# Fitting a helical minibinder to Q5JF28

The site on the target, the protein with UniProt accession Q5JF28, poses a mixed chemical problem. Its helices expose nonpolar side chains close to arginines and glutamates, so a binder covering this surface meets both groups that avoid water and groups that are costly to remove from it.

Target sequence: MERERLIKTVEAILRGAGYRVARLDLKGSCFDLVASRLFLLLFIKATVNIDTITEEQAEDLKRLAKFFKASPLIVGLRSKSGELEEGVVYERFGIYALRPETLYDALLNNELPAVFAERGGLYVRINGELLRELREKHGYSVNELAQLLGVSRKSLLNYERGEQAVSLDVAIQLEEIFDEALAEPIDILRAKVEADLNVKPETPLEREVFERLKKLGLGLVKVKKAPFNAISTEDDIRLLTGIDERKTRSTIKRAEMVAEVGRIVNSGGVFILEKTKAEVVSEVPLIPKESLEEVKDADELIELIDKLKKEIKEKLFS

Starting binder, 92 residues: SPEEIEELERKAFELAEEIMKLLEEAYRLGNPELIEKVARLIFRAMFLFFDVEYLASEKGDPEKLEELLREAEKLIEEARKRLEEIKKRLEK

Folding the sequences together gives this model.
């Protein structure tokens, strides 16, 4: 109930800001929403308590964001410590976490947050070079300004070098003293994240399929917590790639989700099954693993995929 | 009461859907400024419901809960009035 309202609110904010949005209904997924507008792409995990995201989910969210050059976000209401504050950026596993109000301000008010939470309180990164210029212009020595702010000389030097964030209280004092905007905003829409893209196959079937895809010249980015098992890629080719032993109800639902995500991230989709007849679900082909031996490279795989989609469409309309 | 909270939440989400449609129309017509102020009221009401749910679940101050509910109702009513005014302007 509360989570469903949160997801609907985030979707409404994104659509109101002109984003195209896909919403997932997959338990344990690393994201609930993917959204694009112009050159911006967001992968969003919506969770009421931001401390419930698992390390596996967070790592996969970062893998997707790194591969697609997207910004990963966690949007929530609370942590284990209590309510999240509006306008404050939190961090879990290297991913920014924030309230929906903060996302609203960034997207619909063009007001990026500047305050972030760390152990010990709330902090702001400031333009250290501008701070030094303002200090010198107003005739303060480092010691004089440090005393006025109640900080050490070393801390003030670190602020001016851009090596240390200031407490929120110090940031407010600086703006009162200099009457200048010193705070540096946090670009939650273009966050850069580090991710280890080398993840091993989880099953013998995955290993076999990955080896066959590699022989076709495709690179693979494995994920564990998504409606697909990997992204298969070479040059301009991108395939959200699912792997199952056979077609089940779960396989069909995942294929539908892959189709929706693919439209947002401009990628194709395919499911490779150990046992099946070739078919198409929601414009996503389901093919037997033996079909990978019938093609010699990635271009021929794409041709096979396109051929199957065309043939099945013609049968449905004939 | 739980029924009053659900009704206010339903009203807020219904208006938010209507506002989102008007925002889409404004983008097509190039007039987002007319819709933006109404959307701000509706989003503020939606955000208030998160506070209402939290206070209700934590058995917080009942007087504070009633205050938030009255504030949300005022925001929704104001948003509805402005939305109707905008609709009349767009029809002309």
């Amino acid at each position: 109930m509360e989570r469903e309202r949160l997801i609907k609110t985030v979707e409404a904010i994104l659509r109101g800001a002109g984003y195209r949005v896909a919403r997932l209904d997959l338990k344990g997924s690393c994201f609930d929403l993917v959204a694009s507008r112009l050159f911006l792409l967001l992968f969003i995990k919506a969770t009421v308590n931001i401390d419930t995201i698992t390390e596996e989910q967070a790592e996969d969210l970062k893998r997707l964001a790194k591969f697609f050059k997207a910004s990963p976000l966690i949007v929530g209401l609370r942590s284990k410590s209590g309510e999240l504050e509006e306008g404050v950026v939190y961090e879990r596993f290297g991913i920014y976490a924030l309230r929906p109000e903060t996302l609203y301000d960034a997207l619909l008010n063009n007001e990026l947050p500047a305050v972030f939470a760390e152990r010990g309180g709330l902090y702001v990164r400031i333009n250290g070079e501008l701070l030094r210029e303002l200090r010198e212009k107003h005739g303060y020595s480092v010691n004089e300004l440090a005393q006025l702010l109640g900080v050490s000389r070393k801390s003030l030097l670190n602020y001016e070098r851009g090596e240390q964030a200031v407490s929120l209280d110090v940031a407010i004092q600086l703006e009162e003293i200099f009457d200048e905007a010193l705070a540096e905003p946090i670009d939650i829409l273009r966050a850069k994240v580090e991710a280890d893209l080398n993840v091993k196959p989880e099953t013998p079937l995955e290993r076999e399929v990955f080896e066959r895809l590699k022989k076709l010249g495709l690179g693979l980015v494995k994920v564990k917590k998504a409606p697909f098992n990997a992204i298969s890629t070479e040059d301009d080719i991108r395939l959200l790639t699912g792997i199952d032993e056979r077609k089940t109800r779960s396989t069909i639902k995942r294929a539908e989700m892959v189709a929706e995500v693919g439209r947002i991230v401009n990628s194709g989709g395919v499911f490779i099954l150990e046992k099946t007849k070739a078919e198409v679900v929601s414009e996503v082909p389901l093919i037997p693993k033996e079909s990978l031996e019938e093609v010699k490279d990635a271009d021929e795989l794409i041709e096979l995929i396109d051929k199957l989609k065309k043939e099945i469409k013609e049968k449905l309309f004939s | 009461s739980p029924e009053e909270i659900e009704e206010l939440e339903r009203k807020a989400f219904e208006l938010a859907e209507e506002i989102m449609k008007l925002l889409e129309e404004a983008y097509r017509l190039g007039n987002p400024e007319l819709i933006e102020k109404v959307a701000r009221l509706i989003f503020r009401a939606m955000f208030l419901f998160f506070d209402v749910e939290y206070l209700a679940s934590e058995k917080g101050d009942p007087e504070k809960l009633e205050e938030l509910l009255r504030e949300a109702e005022k925001l929704i009513e104001e948003a509805r009035k402005r939305l109707e005014e905008i609709k009349k302007r767009l029809e002309k």

The binder faces the site with helices 1 and 2. Every structure and binding outcome here is computed rather than measured. Each variant is built on the reference, the best design so far, and compared with it. Substitutions always refer to the binder.

## 1. R40V+F50M

If R40V+F50M is tested, it is predicted to come out far behind the reference, here the starting design. On binder helix 2, R40 donates a hydrogen bond to target N109, while F50 lies against target R5, L6, T9, L77 and P100. The variant cannot be placed reliably, so its contacts are unknown. Either substitution could be responsible, and neither is kept.

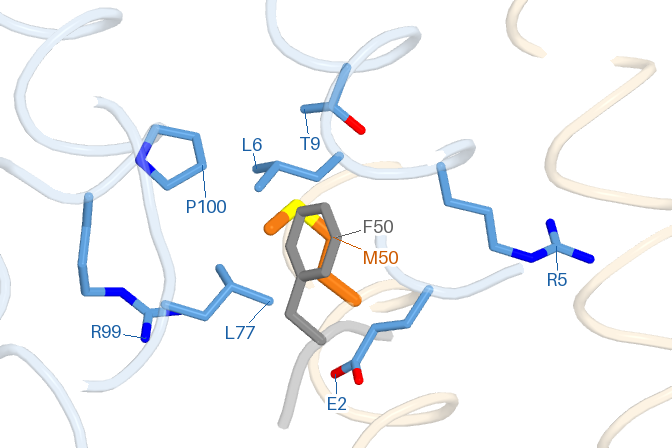
F50M is shown with the old side chain in gray, the new one in orange and target residues, including L6, T9 and L77, in blue. Throughout, dashed lines are the polar contacts of just the one model drawn; a bond that most other predictions lack is treated as absent in the text.

## 2. D51Y

The D51Y form of the binder is predicted to grip the target about as tightly as the reference. On helix 2, D51 sits near another negative charge, target E83. Tyrosine instead touches target E86 and E101 and hydrogen-bonds to E86. The binder also sits differently, which makes it hard to say why this brings no gain. D51 stays.

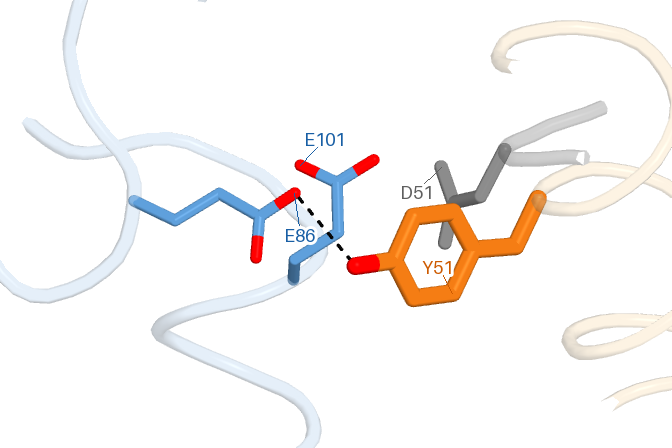
D51Y appears beside target E86 and E101, with the old binder laid onto the new pose.

## 3. A16K+R40V

The A16K+R40V variant's computed affinity is far lower than that of the reference. Binder A16, on helix 1, has no consistent target contact, and valine cannot make R40's side-chain hydrogen bond to target N109. No trustworthy arrangement emerges, and the pair is dropped. R40V is shared with variant 1 and is therefore suspect, but neither variant isolates it.

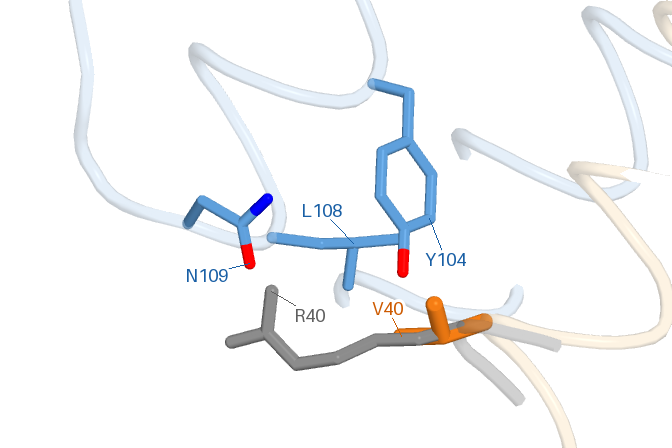
R40V is drawn with target Y104, L108 and N109.

## 4. F43W

The short version for F43W: much worse predicted binding. F43, on binder helix 2, nestles among target A12, I13, Y104 and L108. The variant finds no dependable placement, perhaps because the larger indole ring does not fit this nonpolar patch. Phenylalanine remains.

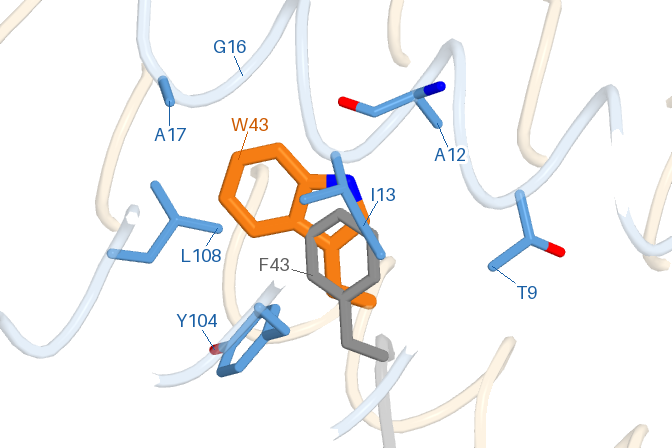
F43W is shown among target A12, I13, Y104 and L108.

## 5. D51K

If D51K is tested, it is expected to finish ahead of the reference. Where aspartate sits near the like charge of target E83, lysine forms a salt bridge with target E86. Reversing the charge plausibly turns repulsion from this acidic loop into attraction. Elsewhere, binder F49 gains contact with target R5, while binder F13, Y27 and F43 lose contacts with target R5, G16 and L108, respectively. D51K enters the reference.

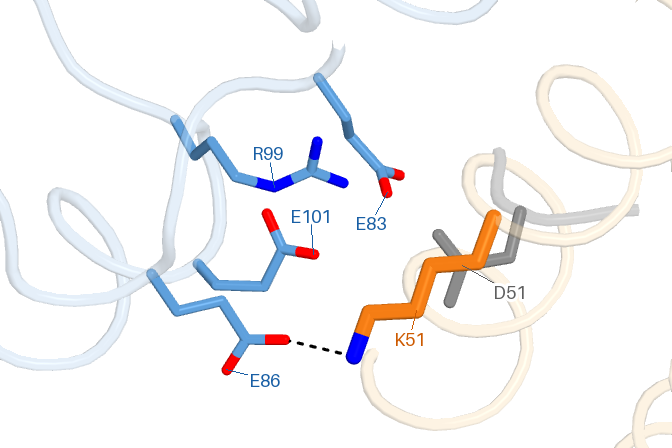
D51K is drawn with target E83, E86, R99 and E101.

## 6. M20T

The M20T form probably grips less tightly, though the prediction is uncertain. In the current reference, M20 on binder helix 1 rests against target R5 and K8; threonine reaches only K8. A short polar side chain may cover their hydrocarbon stems less well. Binder Y54 gains a hydrogen bond to the backbone of target E83, but M20T is not kept.

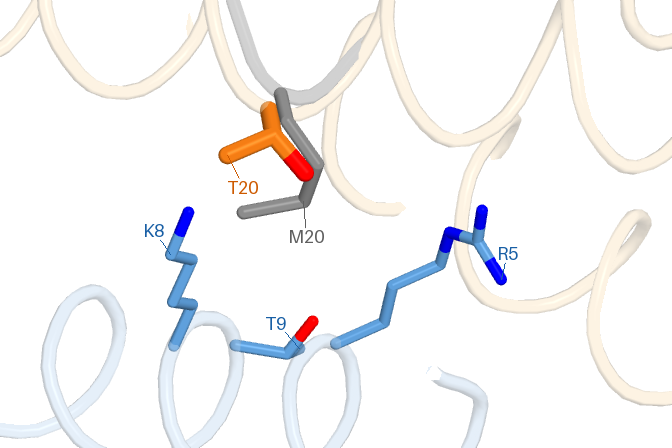
M20T appears beside target R5, K8 and T9.

## 7. F50W

The F50W variant's modelled affinity seems about the same as the reference's. Tryptophan preserves contact with target L6, T9, L77 and P100 but gives up R5. The binder gains contacts around target A12 and L108 and loses others at R5 and R78. These shifts may cancel, and the reference retains F50.

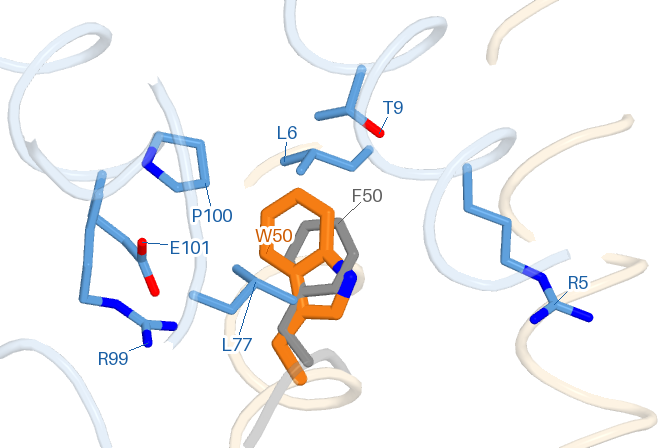
F50W is shown with target R5, L6, T9, L77 and P100.

## 8. M20F

In brief, M20F gives much better predicted binding. Phenylalanine touches the same target residues as methionine, R5 and K8, but its broad, rigid ring may cover their stems more effectively. Other parts of helix 1 engage too: binder F13 regains target R5, and binder Y27 meets target A12 and hydrogen-bonds to the backbone of G16. M20F joins D51K in the reference.

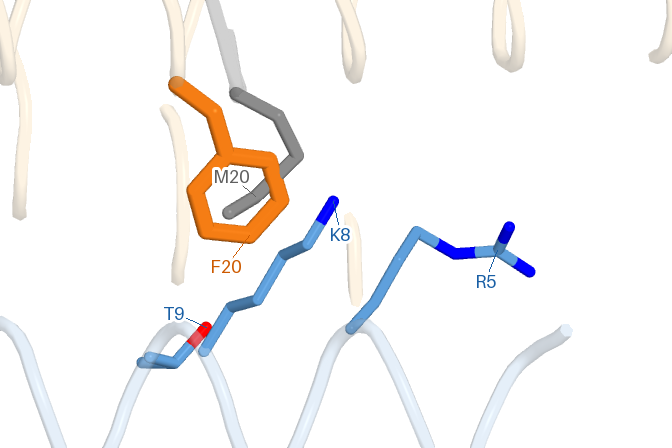
M20F appears beside target R5, K8 and T9.

## 9. F49H+F50V

If F49H+F50V is tested, it is predicted to fall far behind the reference. On helix 2, histidine maintains position 49's contact with target R5. Valine at 50 retains target T9 and L77 but loses R5, L6 and P100, and helix 1 contacts also shift. An underfilled patch is a reasonable explanation, although histidine may contribute. Neither substitution is carried forward.

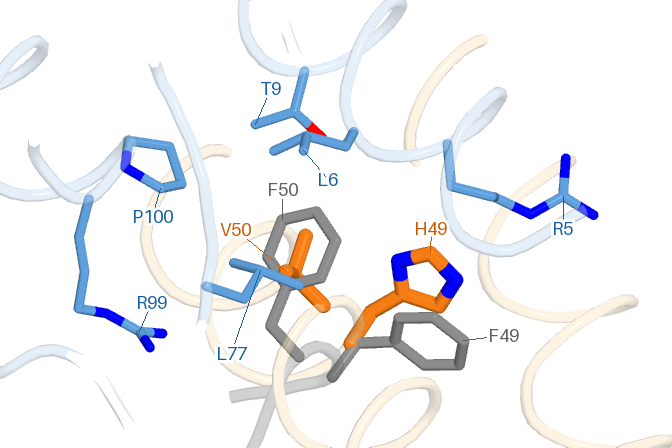
F49H+F50V is drawn with target R5, L6, T9, L77 and P100.

## 10. Y54Q

The Y54Q form is expected to hold the target less tightly. Y54, on binder helix 2, leans against target loop residues R78 and E83. Glutamine touches both and adds hydrogen bonds, but these must compete with water and may not repay the loss of the ring. Binder E58 also comes near the like charge of target E83, and helix 1 loses some contact. Y54 stays.

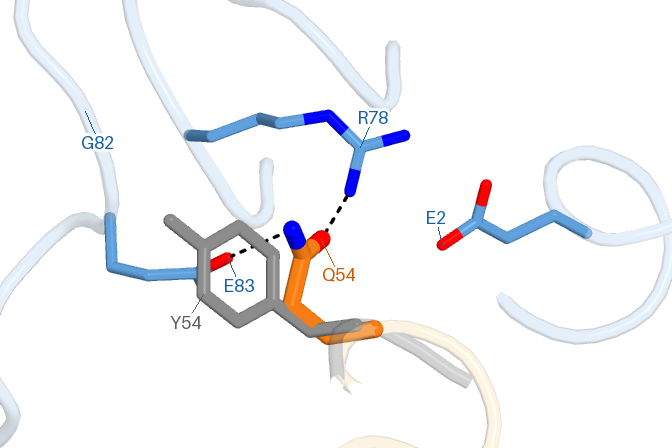
Y54Q is shown with target E2, R78, G82 and E83.

## 11. F13D+F49Y

The F13D+F49Y variant's predicted affinity is higher than the reference's. Both original phenylalanines touch target R5. Now D13 on helix 1 forms a salt bridge with it, while Y49 keeps its contact and adds a hydrogen bond. Binder E17 replaces binder E53 as a salt-bridge partner of R5, and E53 no longer crowds target E2. Better pairing of the arginine's charged tip may explain the gain, but the credit cannot be divided. Both substitutions enter the reference.

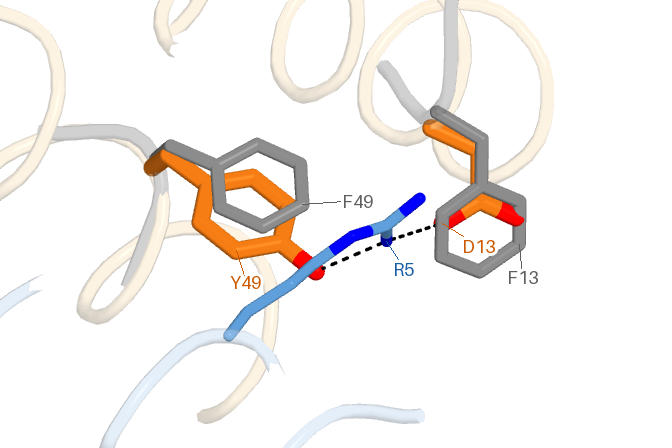
F13D+F49Y is drawn around target R5.

## 12. F20D+F50Y

The short version for F20D+F50Y: far weaker computed binding. Aspartate trades the ring's contact with target R5 and K8 for a salt bridge to R5, while binder D13 and E17 lose theirs. Tyrosine at 50 hydrogen-bonds to target T9 and touches P100, but leaves E2, R5 and L6. Added polarity may be costly at either position, and the pair is discarded.

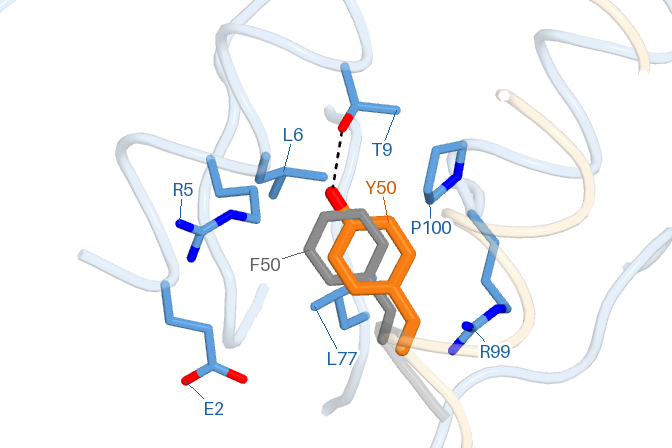
F50Y is shown with target E2, R5, L6, T9, L77 and P100.

## 13. K51Y

If K51Y is tested, it is expected to trail the reference. Binder K51 now forms salt bridges with target E86 and E101, despite the nearby positive charge of R99. Tyrosine merely rests against target E83, and binder R40 loses its hydrogen bond to target N109. Together with variants 2 and 5, this suggests that positive charge matters here beyond simply removing an acid. K51 stays.

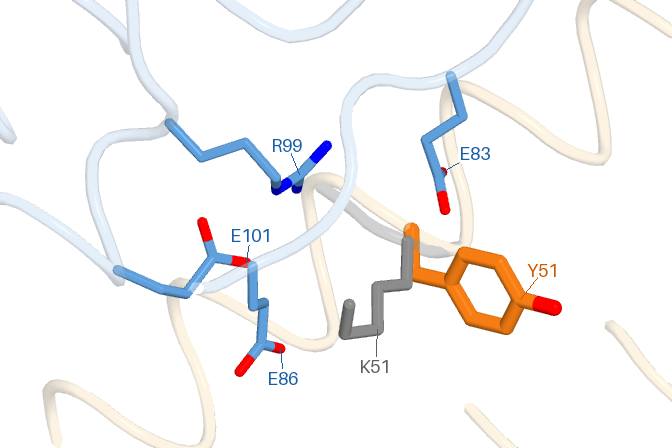
K51Y is drawn with target E83, E86, R99 and E101.

## 14. F43W

The F43W form of the current reference is predicted to grip far less tightly. Tryptophan keeps phenylalanine's contacts with target A12, I13 and Y104 and adds T9. However, binder A16 and F20 lose target R5, and binder Y27 loses its hydrogen bond to the backbone of target A12. The extra bulk may displace helix 1, consistent with variant 4. F43 is retained.

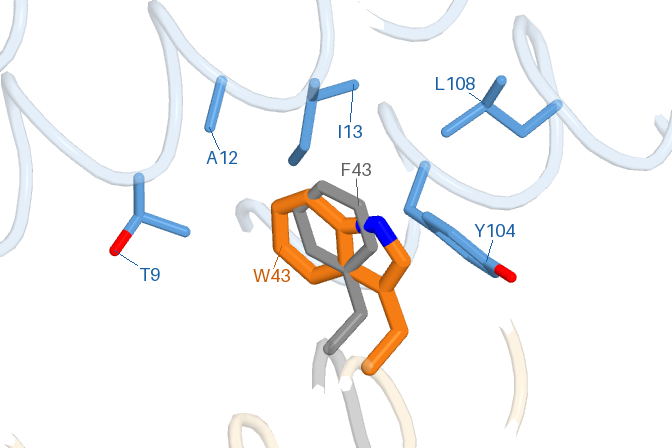
F43W is shown among target T9, A12, I13, Y104 and L108.

## What the target wants

The best design is variant 11, which carries F13D+M20F+F49Y+D51K. It is predicted to bind far better than the start, with a confidently modelled interface.

Final sequence: SPEEIEELERKADELAEEIFKLLEEAYRLGNPELIEKVARLIFRAMFLYFKVEYLASEKGDPEKLEELLREAEKLIEEARKRLEEIKKRLEK

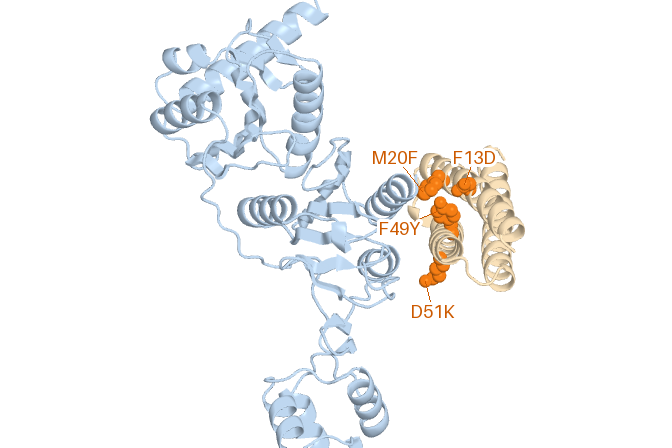
The final complex shows the target in pale blue and the binder in pale orange, with side chains that differ from the start as orange spheres.

The predictions favor aromatic rings of suitable size: phenylalanine at binder position 20 over target R5 and K8, phenylalanine at 43 against target A12, I13 and Y104, and tyrosine at 54 beside target R78 and E83. Binder position 50, over target L6, T9 and L77, accepts phenylalanine or tryptophan.

Around these rings, they favor complementary polar groups: lysine at binder position 51 for the target's glutamates, and binder D13 together with Y49 for target R5. Binder R40 is prudent to keep, although its role is never isolated. Binder Y27, M46 and F47 also line the interface but are never varied.

The predictions argue against tryptophan at 43, glutamine at 54, aspartate or tyrosine at 51, and probably short polar residues at 20. Smaller or more polar residues at 50 also look risky, though that evidence comes only from paired substitutions.